The target is a thioredoxin from a Bacteroidota bacterium, and the sequence may cover just one domain of the protein. The binding site combines helices, strands and loops, with charged residues bordering a nonpolar patch. The binder is a 113-residue nanobody (VHH). Structure-based predictions, rather than experiments, underlie all the structures and outcomes described here.

Target sequence: MTKNMEMEKELLATVNDYQDLIEKEDAVLIYFYNDNCAPCLSLRPKVIDLIDGQFPKIKMVLSDSLAQPEVTAHFGAFSNPTLILFFGGREYRRESKYISIPQLAQTIERPYTMLFSN

Starting nanobody: QVQLQESGGGLVQPGGSLRLSCAASGTIARLLFMGWYRQAPGKERELVASITSGGITEYAESVEGRFTISRDNVKNTLYLQMNSLKPEDTAMYYCRDILFDSWGQGTQVTVSS

Numbering is sequential along each chain and follows no antibody scheme. The site includes an acidic stretch (E23 to D26), a strand-and-loop segment (F87 to Y92) and a helix carrying R110, P111, M114 and L115. The starting nanobody meets it through R30, L32 and F33 in CDR1 and D97, L99 and F100 in CDR3. Each variant is made from, and compared with, the best design so far, called the template.

## Variant 1

F33M replaces a CDR1 phenylalanine that rests against target M114. Predicted binding is stronger, and the variant becomes the template. M33 touches the same residue, so the contacts alone do not explain the gain. A slimmer, flexible side chain may fit more easily beside the helix.

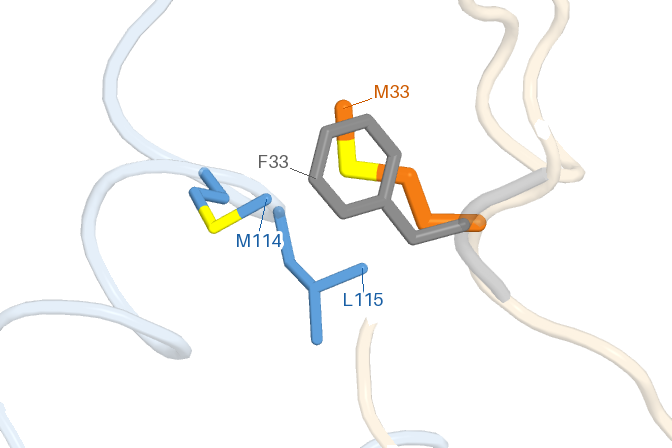
Close-up of F33M near M114 and L115, with the old side chain gray, the new one orange and target residues blue. Throughout, dashed lines are the polar contacts of just the one model drawn; some don't hold up in repeat predictions, and the text doesn't count them.

## Variant 2

L32D, T52S and F100N are made together. Binder L32 lies against target D26, F87, G88 and L115, T52 in CDR2 grazes M114, and F100 covers R90, E91 and Y92. The variant ranks far worse in the prediction and has no reliable binding pose. Two nonpolar contacts are probably lost, and D32 would put a negative charge beside target D26.

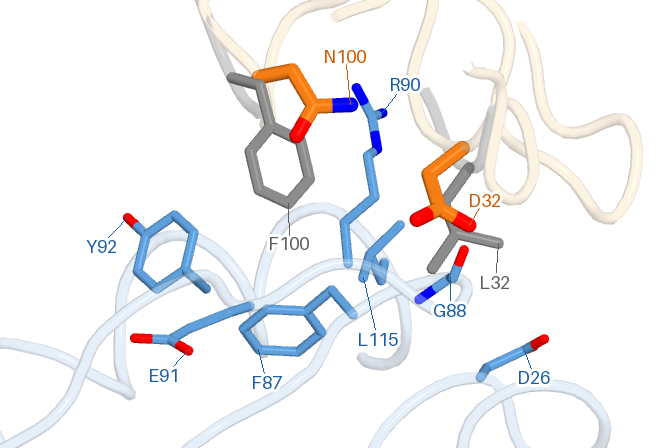
L32D and F100N laid onto the template's pose, near target D26, F87, R90, Y92 and L115.

## Variant 3

R30W and L31E alter neighboring CDR1 residues. R30 forms a salt bridge with target D26, hydrogen-bonds to the backbone of E23 and E25, and touches G88, while L31 only brushes R90. Predicted affinity falls sharply, and the nanobody cannot be placed with confidence. Tryptophan cannot reproduce arginine's charged network, a likely cause, although L31E may contribute.

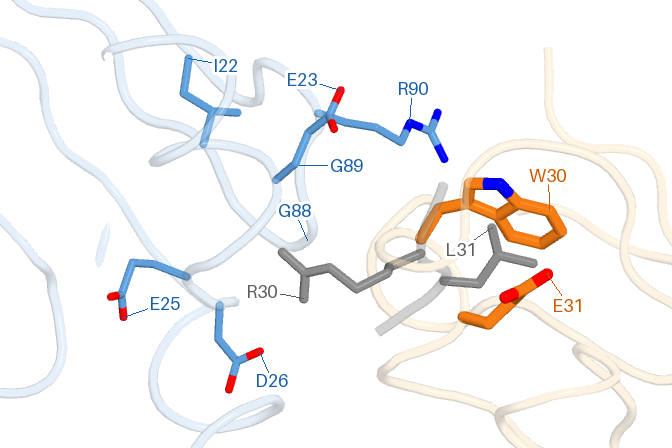
R30W and L31E with target E23, E25, D26, G88 and R90.

## Variant 4

D97N, L99V and F100L all fall in CDR3. D97 forms a salt bridge with target R90, L99 sits against F87, P111 and L115, and F100 spans R90 to Y92. This combination comes out far behind in the prediction, with an uncertain pose. Although each change looks conservative, together they remove a charge and shrink two nonpolar side chains, plausibly loosening the loop's hold.

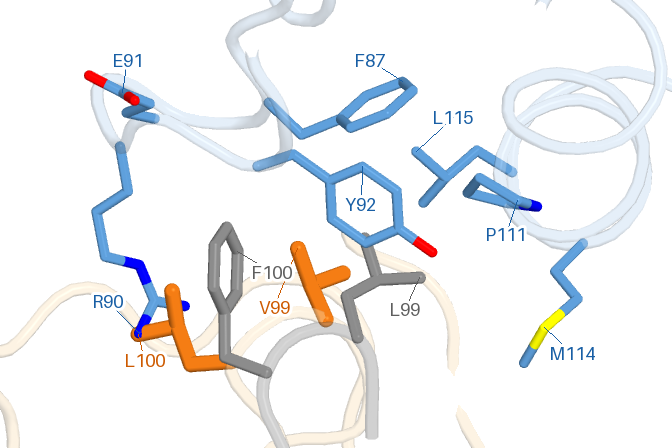
L99V and F100L laid onto the template's pose, near target F87, R90, Y92, P111 and L115.

## Variant 5

R30Y, L31I and D97F replace the binder's salt-bridge partners for target D26 (R30) and R90 (D97), along with the leucine that skims R90. Predicted binding is much weaker, and no dependable pose emerges. Neutral aromatic rings can supply neither charge pair, which may account for the loss.

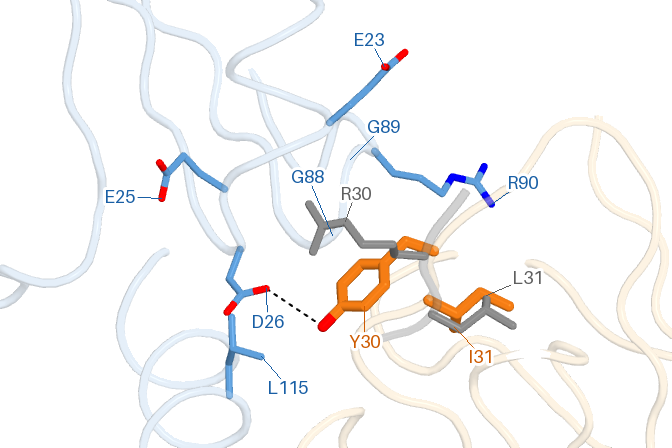
R30Y and L31I with target E23, E25, D26, G88 and R90.

## Variant 6

I28F changes a CDR1 residue with no consistent target contact, and L32P changes the leucine touching D26, F87, G88 and L115. The pair ranks far worse in the prediction. P32 keeps G88 and L115 but loses D26 and F87, while F28 makes no steady contact. Binder I56 newly meets target N118. Proline's shorter reach and constrained backbone are plausible causes, though an effect of I28F is not excluded.

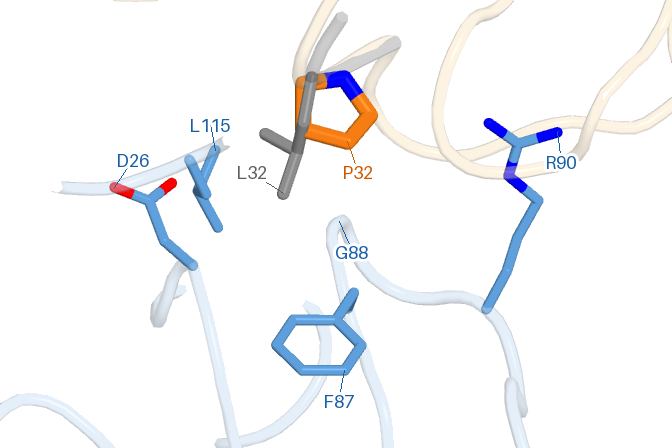
L32P with target D26, F87, G88, R90 and L115.

## Variant 7

R30Q and L32R replace the arginine paired with target D26 and the leucine nestled against F87 and L115. Predicted affinity falls steeply, leaving the pose unresolved. Moving the positive charge two positions along CDR1 does not appear to preserve its role: glutamine cannot form the salt bridge, and R32 would bring charge to a largely nonpolar spot.

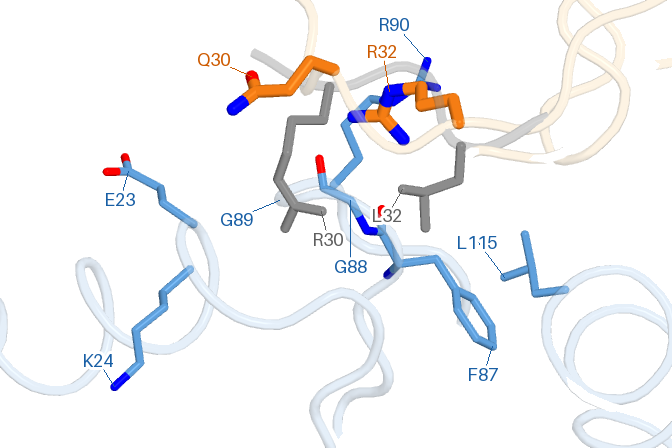
R30Q and L32R laid onto the template's pose, near target E23, K24, F87, G88 and L115.

## Variant 8

I56S shortens a CDR2 side chain that lightly touches N118, the target's last residue. Predicted binding is about the same, and the template is kept. S56 has no consistent target contact, suggesting that this peripheral touch contributes little.

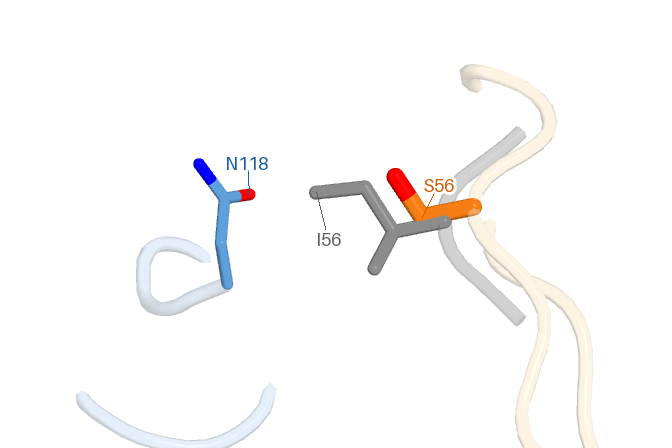
I56S beside target N118.

## Variant 9

I28L, L99Q and F100W are combined. I28 has no steady partner, L99 contacts target F87, P111 and L115, and F100 lies along R90 to Y92. In the prediction the variant comes out far behind, without a trustworthy pose. A polar amide may suit the nonpolar patch poorly, or tryptophan may be too bulky, but these effects cannot be separated.

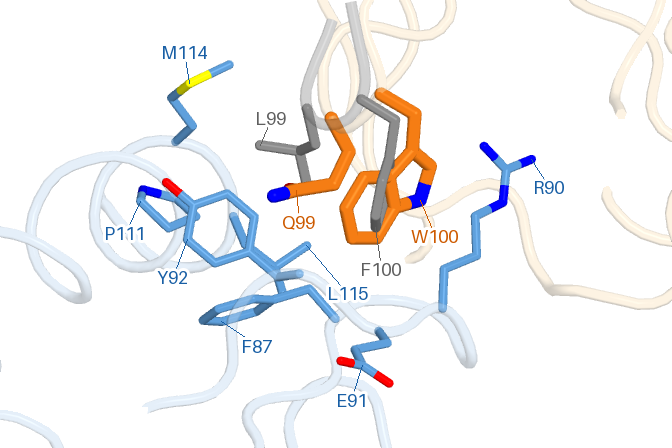
F100W and L99Q with target F87, R90, Y92, P111 and L115.

## Variant 10

F100S alone removes the CDR3 ring that lies over target R90, E91 and Y92. Predicted binding is far weaker, and the pose becomes uncertain. This single change shows that the modelled interface depends on position 100, probably because serine covers so little of the target strand.

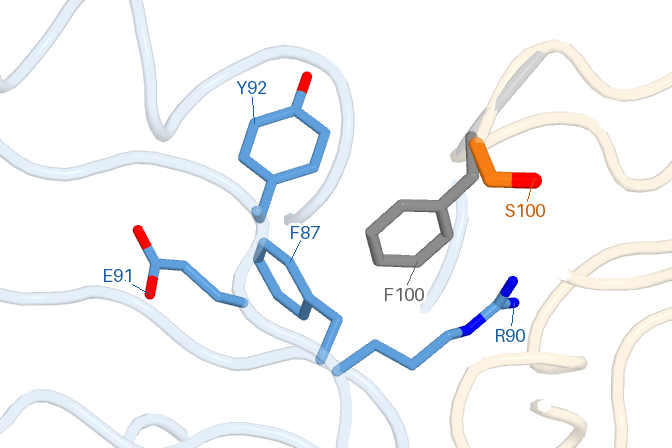
F100S laid onto the template's pose, near target F87, R90, E91 and Y92.

## Variant 11

I28R, R30Y and L32S reshape CDR1. I28 makes no regular contact, R30 engages the target's acidic stretch, and L32 touches D26, F87, G88 and L115. The prediction ranks this variant far worse and does not settle on a pose. Losing both the salt bridge and the leucine's bulk is a likely reason, and an arginine at 28 does not make up for it.

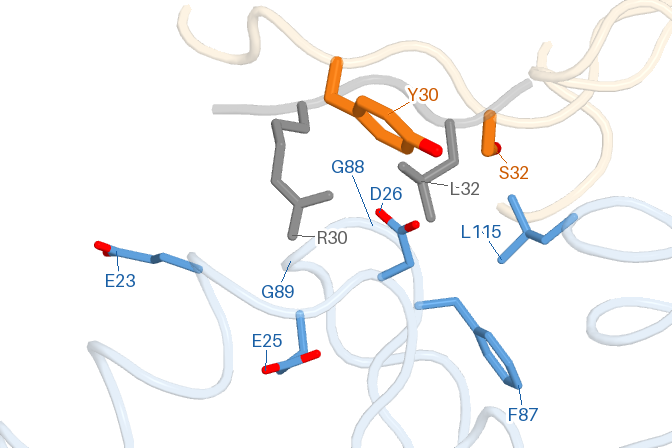
R30Y and L32S with target E23, E25, D26, F87 and L115.

## Variant 12

T52V, D97N and F100I affect a marginal contact with target M114, the salt bridge to R90 and the ring over R90 to Y92, respectively. Predicted affinity falls heavily, with no reliable placement. Target R90 would lose both an acidic partner and a flat aromatic neighbor, which could explain the result.

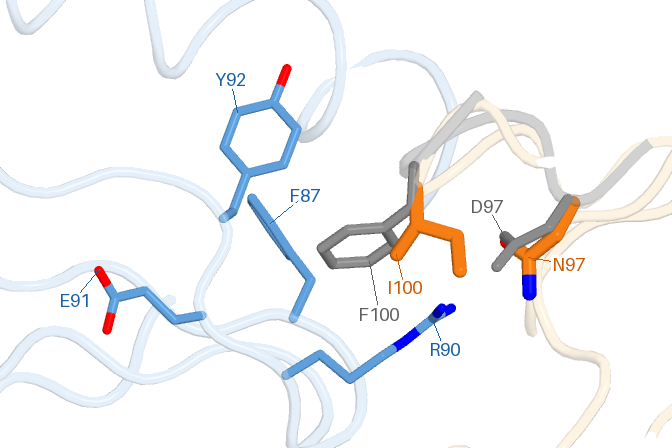
F100I and D97N laid onto the template's pose, near target F87, R90, E91 and Y92.

## Variant 13

F100V puts a small, branched, nonpolar side chain in place of the ring contacting target R90, E91 and Y92. It comes out far behind in the prediction, and its pose is in doubt. Taken with F100S, this suggests that nonpolar character is not enough and that phenylalanine's size and flat shape matter.

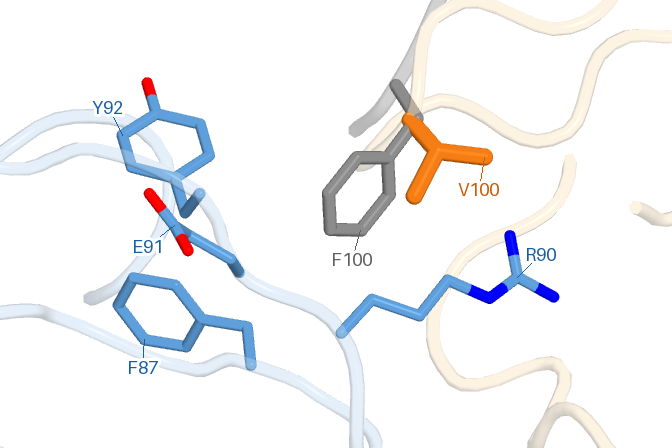
F100V with target F87, R90, E91 and Y92.

## Variant 14

I28T and A29G change two CDR1 residues that lack steady contact with the target. Predicted affinity rises, and this variant becomes the template, retaining M33. T28 still has no regular partner, while G29 lightly touches target G88 and R90. Binder R96 also now lies near target R110, a potentially repulsive pairing. The contacts explain little of the gain. Glycine may let the loop settle closer, or threonine may better suit an exposed position.

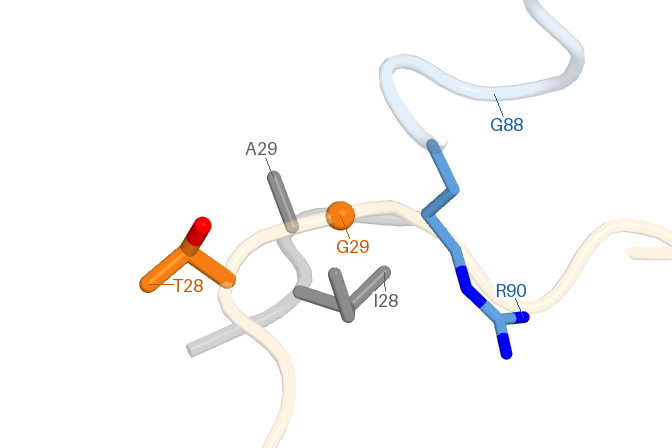
A29G and I28T with target G88 and R90.

## Variant 15

L31F, L32Q and D97N replace a leucine that grazes target R90, the leucine against D26, F87, G88 and L115, and the aspartate paired with R90. The variant ranks far worse than the new template, and its predicted pose is unreliable. A polar residue at 32 and a neutral one at 97 probably weaken both loops' contacts, though no change is isolated.

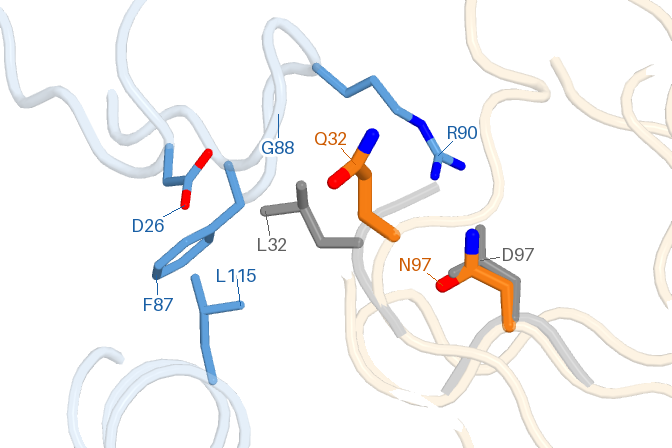
L32Q and D97N laid onto the template's pose, near target D26, F87, G88, R90 and L115.

## Variant 16

L31N, M33R and F100Y introduce more polar side chains. In the template, L31 brushes target R90, M33 touches M114, and F100 contacts F87 as well as R90 to Y92. Predicted binding is much weaker.

N31 still grazes R90, and R33 keeps the M114 contact while hydrogen-bonding to its backbone. Y100 hydrogen-bonds to the backbone of F87 and R90 and lies against R90 and Y92, but no longer against F87 or E91. Binder L99 gains contact with Y92. The new hydrogen bonds may fail to repay the cost of taking polar groups out of water.

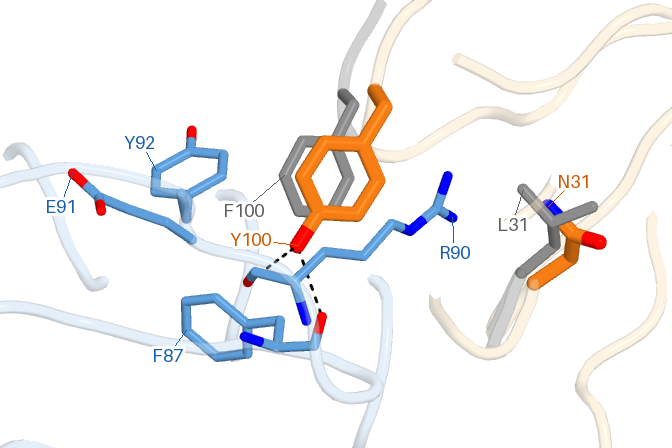
F100Y and L31N with target F87, R90, E91 and Y92.

## Variant 17

T27L and M33V in CDR1 accompany I98E in CDR3. T27 just reaches target R90, M33 rests on M114, and I98 touches M114 and makes a backbone hydrogen bond to R110. The variant comes out ahead in the prediction and becomes the template.

L27 now lies firmly against R90, and V33 contacts both M114 and L115. E98 keeps the earlier contacts and adds a salt bridge with R110, which may offset the nearby positive charge of binder R96. Better packing and charge pairing are both plausible, but no single change can be credited.

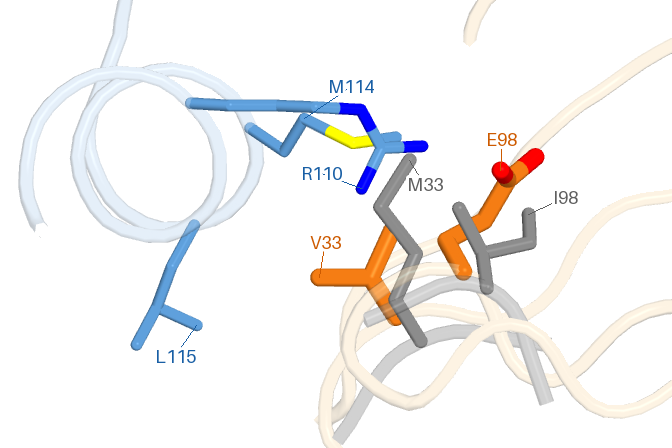
I98E and M33V with target R110, M114 and L115.

## The final design

Variant 17 is the best design overall, carrying T27L, I28T, A29G, F33V (by way of methionine) and I98E. It ranks far better than the starting nanobody, and its interface is predicted with confidence.

Final nanobody: QVQLQESGGGLVQPGGSLRLSCAASGLTGRLLVMGWYRQAPGKERELVASITSGGITEYAESVEGRFTISRDNVKNTLYLQMNSLKPEDTAMYYCRDELFDSWGQGTQVTVSS

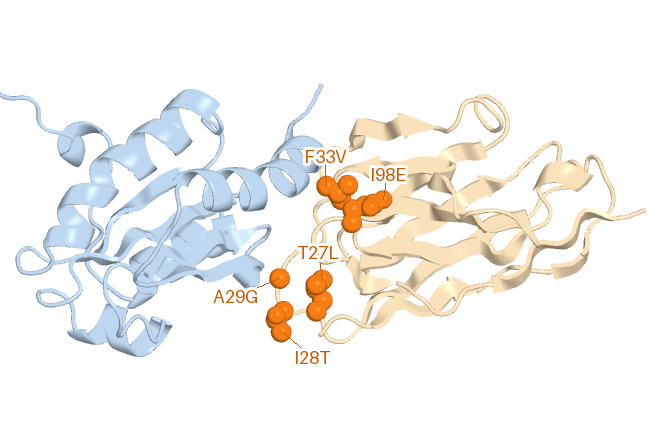
The whole final complex, with the target pale blue, the binder pale orange and side chains that differ from the start shown as orange spheres.

## What the target wants

The predictions favor a nonpolar center flanked by matched charges. The clearest preference is for phenylalanine at binder position 100, against target F87 and R90 to Y92. Serine or valine alone causes a large predicted loss, and no combination that replaces this residue recovers. Leucines at 32 and 99 cover the patch around F87, while position 33 appears to suit a nonaromatic, nonpolar side chain, such as methionine or valine, against M114.

Around this center, the favored design pairs binder R30 with target D26 and the neighboring backbone, D97 with R90, and E98 with R110. The evidence for these pairs, and for the two leucines, comes from combined changes and is less direct.

Positions 27 to 29 offer room for adjustment, with leucine, threonine and glycine in the best design, and position 56 tolerates serine. The predictions argue against removing the charges at 30 and 97, shrinking the central side chains, placing proline at 32, or trading nonpolar contacts for polar groups, even when those groups add hydrogen bonds.